Client: The target is a peptidase C39-like domain-containing protein from unclassified Queuovirinae.

Target sequence: MMQHLMQPTPDSCMATCMGMIVGLSADQAYNEFHERLYYKRDKGEWYDDILDEYKIPYSYGHPRKNTIFGDAIFILTTPSLNMKGGTHAILALSTFEGNIRILDPIRGWPLKKYYVWGEPNLPNEVELTSWSVDLIIPARLEVK

Starting nanobody, numbered sequentially along the chain: EVQLVESGGGLVQAGGSLRLSCVASGITFGNYRGAWYRQPPGNERDWVATIVGNRILYADSVKGRFTVSRDNAKNTLYLQMNSLEPEDTATYYCWDKEADIWGQGTLVTVSS

A model of the two together, with the target as the first chain:
Amino acid sequence: MMQHLMQPTPDSCMATCMGMIVGLSADQAYNEFHERLYYKRDKGEWYDDILDEYKIPYSYGHPRKNTIFGDAIFILTTPSLNMKGGTHAILALSTFEGNIRILDPIRGWPLKKYYVWGEPNLPNEVELTSWSVDLIIPARLEVK
Amino acid sequence: EVQLVESGGGLVQAGGSLRLSCVASGITFGNYRGAWYRQPPGNERDWVATIVGNRILYADSVKGRFTVSRDNAKNTLYLQMNSLEPEDTATYYCWDKEADIWGQGTLVTVSS
Repeated sequence: MMQHLMQPTPDSCMATCMGMIVGLSADQAYNEFHERLYYKRDKGEWYDDILDEYKIPYSYGHPRKNTIFGDAIFILTTPSLNMKGGTHAILALSTFEGNIRILDPIRGWPLKKYYVWGEPNLPNEVELTSWSVDLIIPARLEVK
Repeated sequence: EVQLVESGGGLVQAGGSLRLSCVASGITFGNYRGAWYRQPPGNERDWVATIVGNRILYADSVKGRFTVSRDNAKNTLYLQMNSLEPEDTATYYCWDKEADIWGQGTLVTVSS
């Protein structure tokens, strides 16, 4: 079962998503990936470079479709709930049975809102209703 | 057969503009990763800009001056270059990550 990681800084959601996928700690993922993904100005690196290094197969999300379906991990871009006008990276874990679980790297921060799938049950939960699909990673997942 | 063909290079004075095109055949530019790189004379190839899905990323040296766009109907990736500087002189290449191929390049010379 993929474990949720809490991003160690306000701006490290992308690195933390990669940490969850490749099985690093939040601090290890920050140290390995944050500079490459967030400050990538002169290198042009993105998630696919990291997935290639770890030999993890993937497909790119379609620009006009945001469907979350099948046995896969979806890397999503969403509107930021905590930075006006910004974007935020999260994971959606999906099964062919239609079960979907959101892993939002900001979850666990005091006073910060985070995305969930479906009806919110806690004050800081927000229903995910808007996203684009960045990458799709085929995987058999145990989602409750 | 998969091919990328760049065009639109030439000689331009500093402060000027050029639009480069990269036409793909044998593949379809979709939401896969395409990029522009450049190789200044006597130097290694540098990243310029990437378009992947809904994301567009720019190297700091070109941000605000260069714009990438894609025309899926023409299967073409564009690089609009404005406010050109002599340091932008290079052979410009497009690259497709899925096929792992490069175009042959188009030379841009910016005179002072």

Consultant: The structures and binding effects here are computed predictions, not experimental measurements.

Client: What does N31T+Y32G+Y58M do in the binder?

Consultant: In CDR1, N31 lies along target loop Y60 to P63, hydrogen-bonding to the G61 backbone, and Y32 meets target Y60. Binder Y58, in CDR2, has no steady contact. The candidate comes out ahead in the prediction and becomes the parent sequence. T31 keeps target H62 and P63, G32 only grazes Y60, and binder R55 gains a salt bridge to target D134. No single change can be credited.

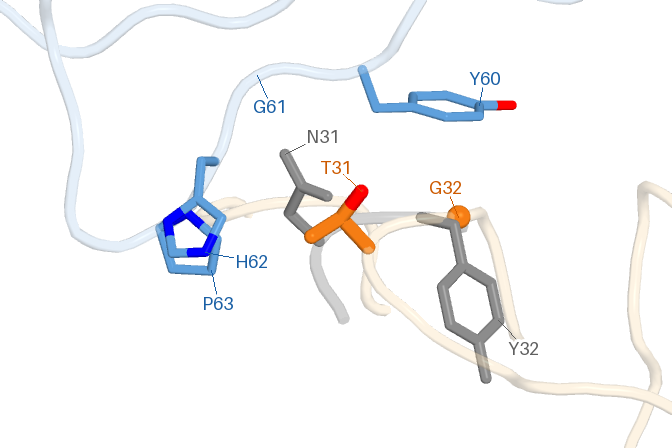
N31T+Y32G beside target Y60 to P63, with old side chains gray, new ones orange and target residues blue. Throughout, dashed lines are the polar contacts of just the one model drawn; a bond that most other predictions lack is treated as absent in the text.

Client: And N54P?

Consultant: N54, in CDR2, rests against target P63. Proline is predicted to boost binding greatly and is carried forward. It adds target G61 and strand residues S132 to D134, while binder R55 settles against D134. Its rigid ring probably shapes the loop to fit there.

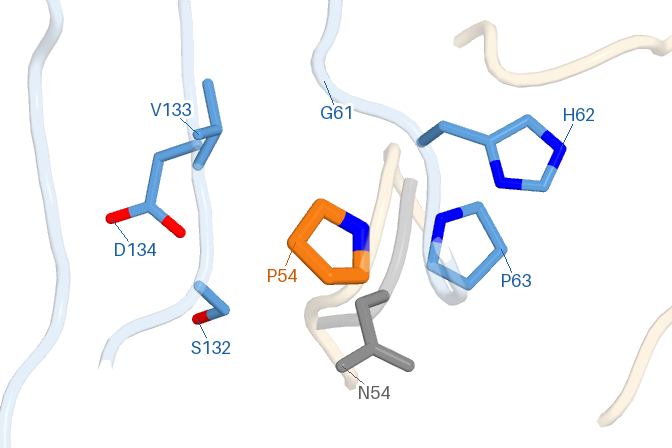
N54P beside target G61 to P63 and S132 to D134.

Client: What about R33P+G53N?

Consultant: R33, in CDR1, forms salt bridges with target helix residues D48 and D49, hydrogen-bonds to the G44 backbone and touches Y60. G53, in CDR2, skims target Y60, G61 and P63. This candidate is predicted to bind far worse. The pose shifts, with P33 against target W46 and N53 hydrogen-bonding to W46, S132 and D134. Those bonds may not repay the lost charge pairing.

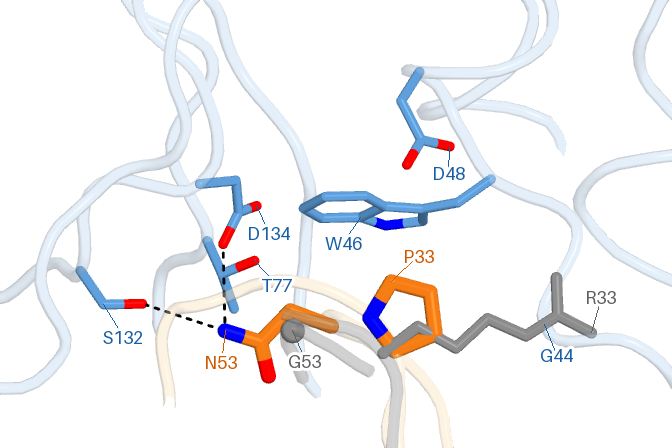
R33P+G53N near target W46, D48 and D134, with the old binder laid onto the new pose.

Client: How does I56L fare?

Consultant: I56, in CDR2, has no lasting target contact. Predicted binding is about level, so the parent sequence stays. Leucine finds no partner either, though binder K63 now approaches the like-charged target R41.

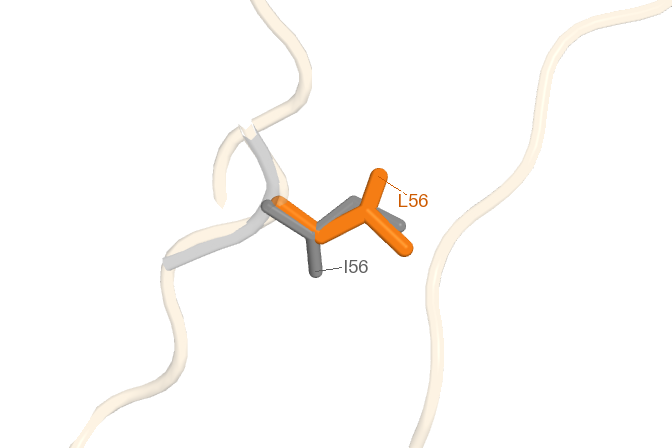
I56L, with no target residue close enough to draw.

Client: And T31I+T50V+G53Y?

Consultant: T31 touches target H62; in CDR2, T50 grazes target G44 and G53 skims the Y60 loop. The candidate comes out far behind in the prediction, with no reliable placement. Tyrosine may be too bulky at 53, but the changes cannot be separated.

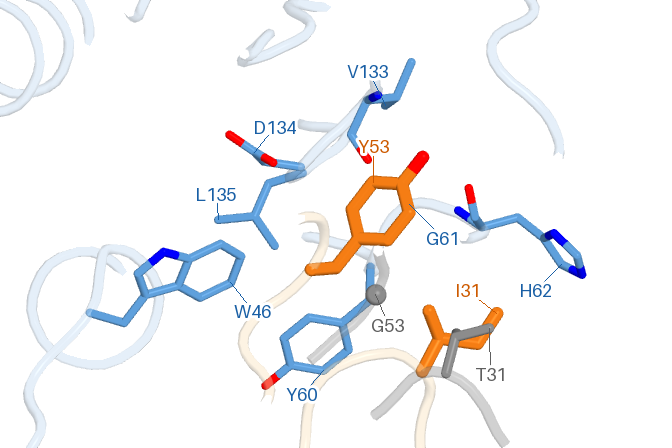
G53Y+T31I laid onto the earlier pose, near target W46, Y60 and H62.

Client: What happens with T31S+R33N+R55L?

Consultant: T31 meets target H62, R33 pairs with target D48 and D49, and CDR2's R55 contacts target W46 and D134. Together the changes are predicted to diminish binding sharply. The nanobody sits differently: S31 lacks a steady partner, N33 brushes target Y54, and L55 meets target I21 and I56. Removing two positive charges plausibly releases it from the acidic site.

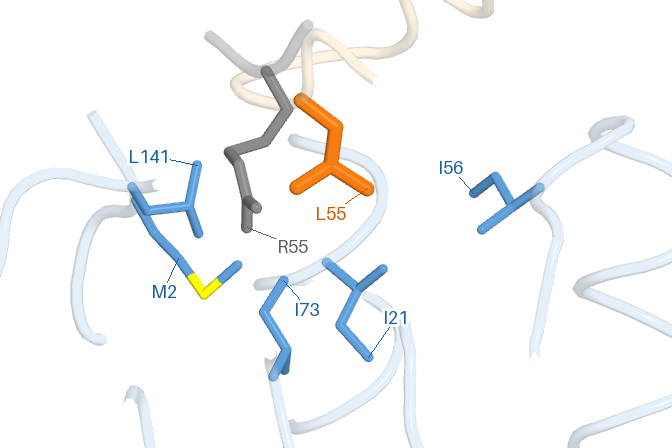
R55L near target I21 and I56, with the old binder laid onto the new pose.

Client: What about P54L?

Consultant: P54 spans target G61, P63 and S132 to D134. Leucine is predicted to bind worse. It retains only P63, suggesting that proline's shape matters beyond its hydrophobicity.

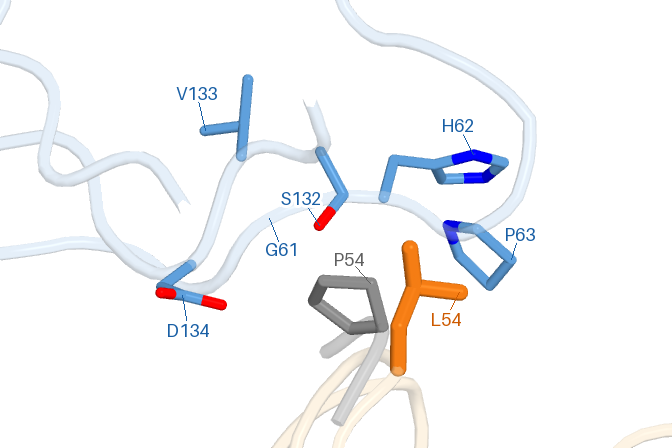
P54L beside target P63 and S132 to D134.

Client: And K97H?

Consultant: K97, in CDR3, lies against target D48 and forms salt bridges with D49 and D52. Histidine comes out behind in the prediction. It still touches D48 and hydrogen-bonds to D52, but both bridges disappear, probably because it is shorter and mostly uncharged.

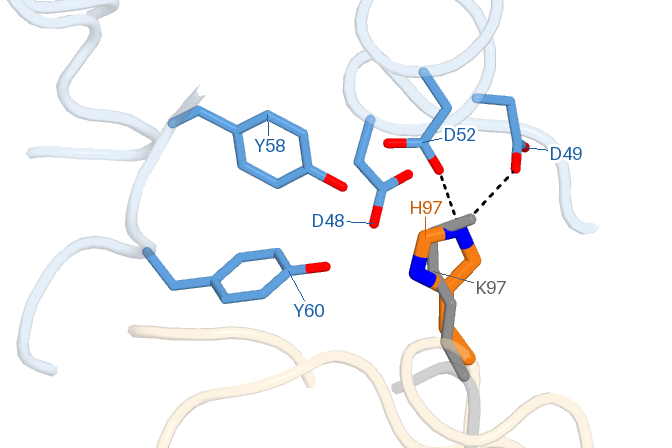
K97H beside target D48, D49 and D52.

Client: What does G32A+G53A do?

Consultant: Both glycines lightly touch target Y60, and G53 also skims G61 and P63. The pair is predicted to diminish binding greatly. A32 meets target Y60 and A53 meets P63, but binder P54 loses target V133 and D134, and binder R55 fits less closely against D134. Either methyl group could crowd the interface or restrict a useful backbone bend.

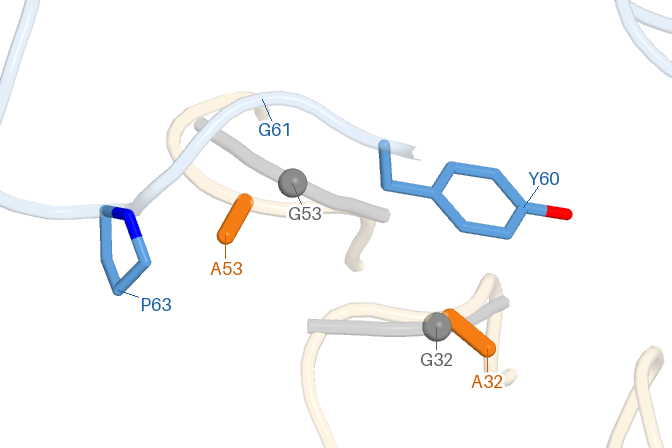
G32A+G53A beside target Y60, G61 and P63.

Client: How about T31N+G32Y+R55K?

Consultant: T31 touches target H62, G32 grazes Y60, and R55 contacts target W46 and bridges to D134. This candidate is predicted to bind much worse. N31 hydrogen-bonds to the target backbone at Y60 and G61, Y32 meets Y60, and K55 trades D134 for target T77. Binder P54 also loses target V133, so a looser hold on that strand may be responsible.

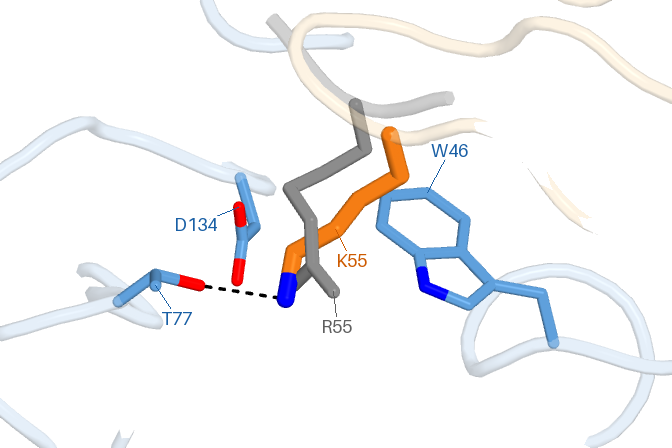
R55K beside target W46, T77 and D134.

Client: And T31Q+R33Y+L57F?

Consultant: T31 meets target H62, R33 holds target D48 and D49, and CDR2's L57 rests on target W46. In the prediction, the candidate falls far behind. No dependable pose emerges; losing arginine's charge is one possible cause.

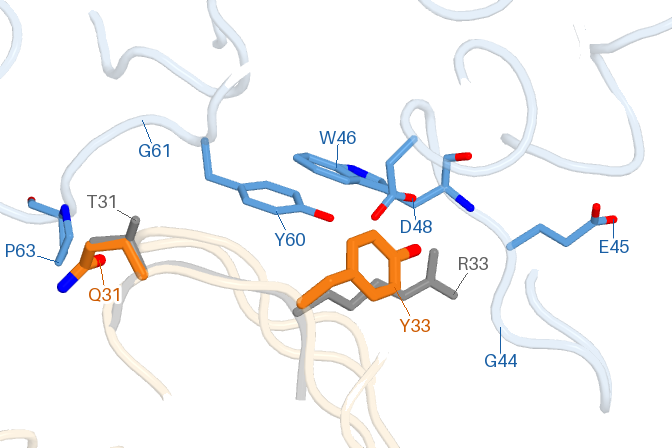
R33Y+T31Q laid onto the earlier pose, near target W46, D48 and Y60.

Client: What about R33M+R55N+K97V?

Consultant: Between them, these residues form salt bridges with target D48, D49, D52 and D134. The replacements are predicted to diminish binding severely, and the binder's placement is uncertain. Neutral side chains presumably leave those aspartates without partners.

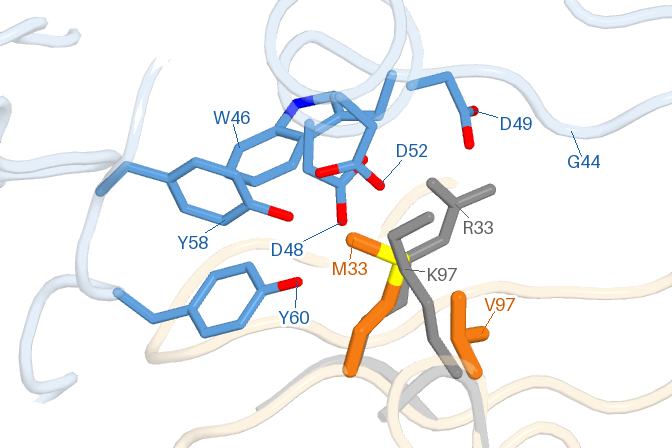
R33M+K97V laid onto the earlier pose, near target D48, D49 and D52.

Client: How does T31N+I56L fare?

Consultant: T31 touches target H62, while binder I56 has no steady partner. The candidate is predicted to bind better and becomes the parent sequence. N31 only brushes target Y60 to P63, and L56 remains unengaged. Since I56L alone is neutral, asparagine or the combination likely helps, but the contacts do not explain how.

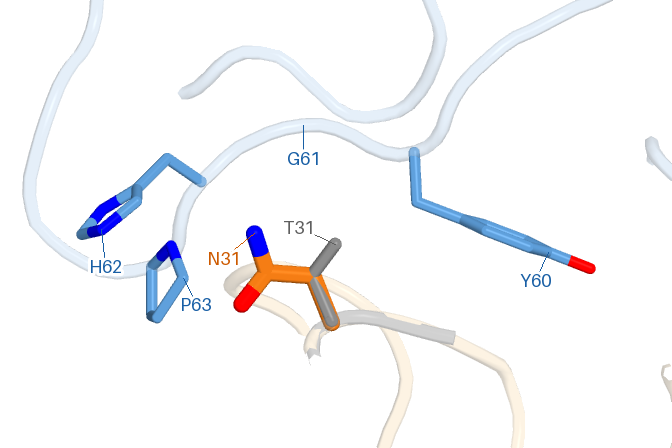
T31N beside target Y60 to P63.

Client: And N31I+V52L+K97A?

Consultant: N31 brushes the target's Y60 loop, CDR2's V52 contacts target W46 and Y60, and K97 pairs with target D49 and D52. This one comes out far behind in the prediction, without a trustworthy pose. Lost charge or crowding at the aromatic rings could contribute.

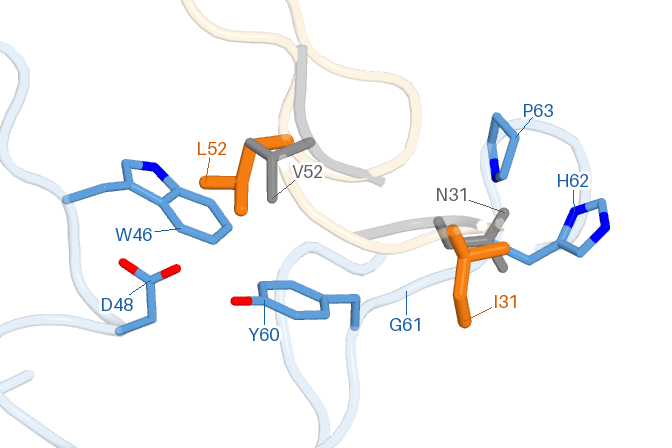
N31I+V52L laid onto the earlier pose, near target W46 and Y60 to P63.

Client: What does P54H+R55L do?

Consultant: P54 now contacts target P63, S132 and V133, and R55 lies against target T77 and D134. The candidate is predicted to bind far worse. H54 hydrogen-bonds to D134 but loses V133, and L55 meets target W46 while binder L57 loses it. One new bond seemingly cannot offset the altered fit of CDR2.

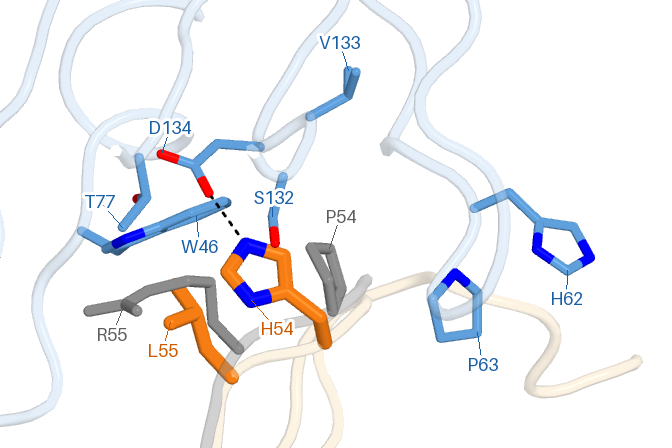
P54H+R55L beside target W46, P63, T77 and S132 to D134.

Client: How about R33K+P54N?

Consultant: R33 engages target G44 to W46, D48, D49 and Y60; P54 meets target P63, S132 and V133. These changes are predicted to diminish binding greatly. K33 keeps both salt bridges but loses the backbone bond and aromatic contacts, N54 makes only faint contact, and binder R55 leaves target T77 and D134. Preserving charge appears insufficient, though either change could drive the loss.

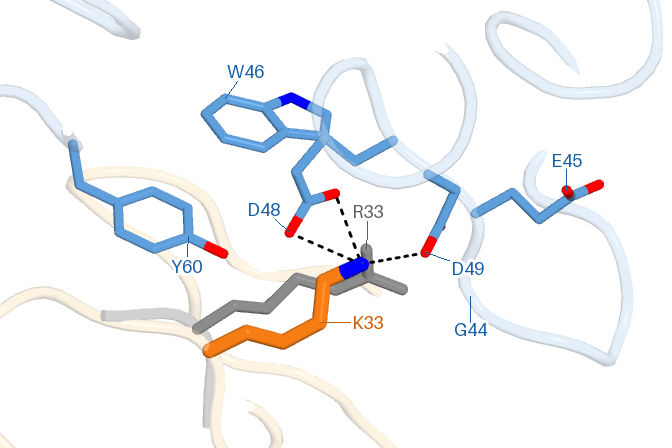
R33K beside target G44 to W46, D48, D49 and Y60.

Client: And N31Y+R33I+P54G?

Consultant: N31 skims the target's Y60 loop, R33 holds its acidic helix, and P54 meets its P63, S132 and V133. The prediction puts this candidate far behind, with no settled placement. Losing both arginine's charge and proline's rigidity is a plausible reason.

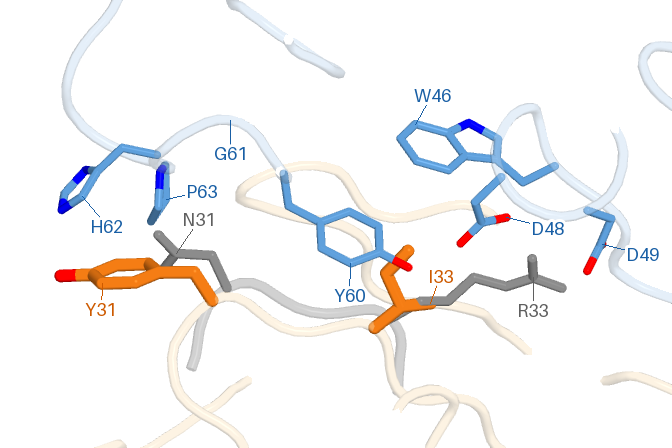
R33I+N31Y laid onto the earlier pose, near target D48, D49 and Y60.

Client: Which design is best overall, and what does this target want?

Consultant: The best carries Y32G+N54P+I56L+Y58M, with position 31 back to asparagine. It is predicted to bind far better than the start, with a confidently modelled interface.

Final sequence: EVQLVESGGGLVQAGGSLRLSCVASGITFGNGRGAWYRQPPGNERDWVATIVGPRLLMADSVKGRFTVSRDNAKNTLYLQMNSLEPEDTATYYCWDKEADIWGQGTLVTVSS

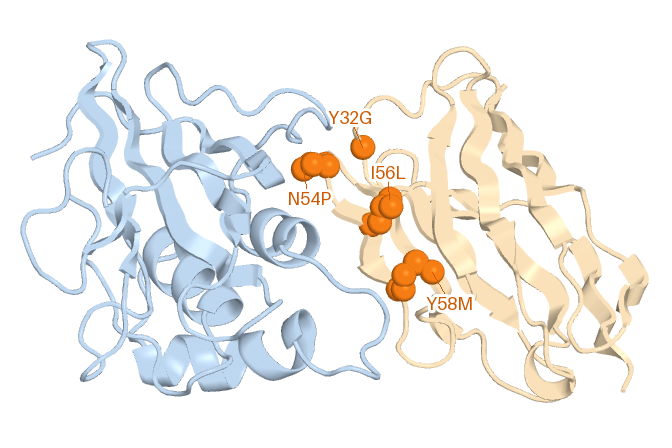
The final complex, with the target pale blue, the binder pale orange and side chains that differ from the start as orange spheres.

Consultant: The predictions favor long, positive binder side chains facing the target's aspartates: R33 at D48 and D49, K97 at D49 and D52, and R55 near D134. They favor proline at binder position 54, the clearest single gain, against target P63, S132 and V133. Hydrophobic binder V52 and L57 cover target W46, framework Y37 and W47 meet target K43, and binder E98 joins V52 against target Y60.

They disfavor leucine at binder position 54 and histidine at 97. Replacing R33 or R55, or enlarging G32 or G53, also looks best avoided, although that evidence comes only from combined changes.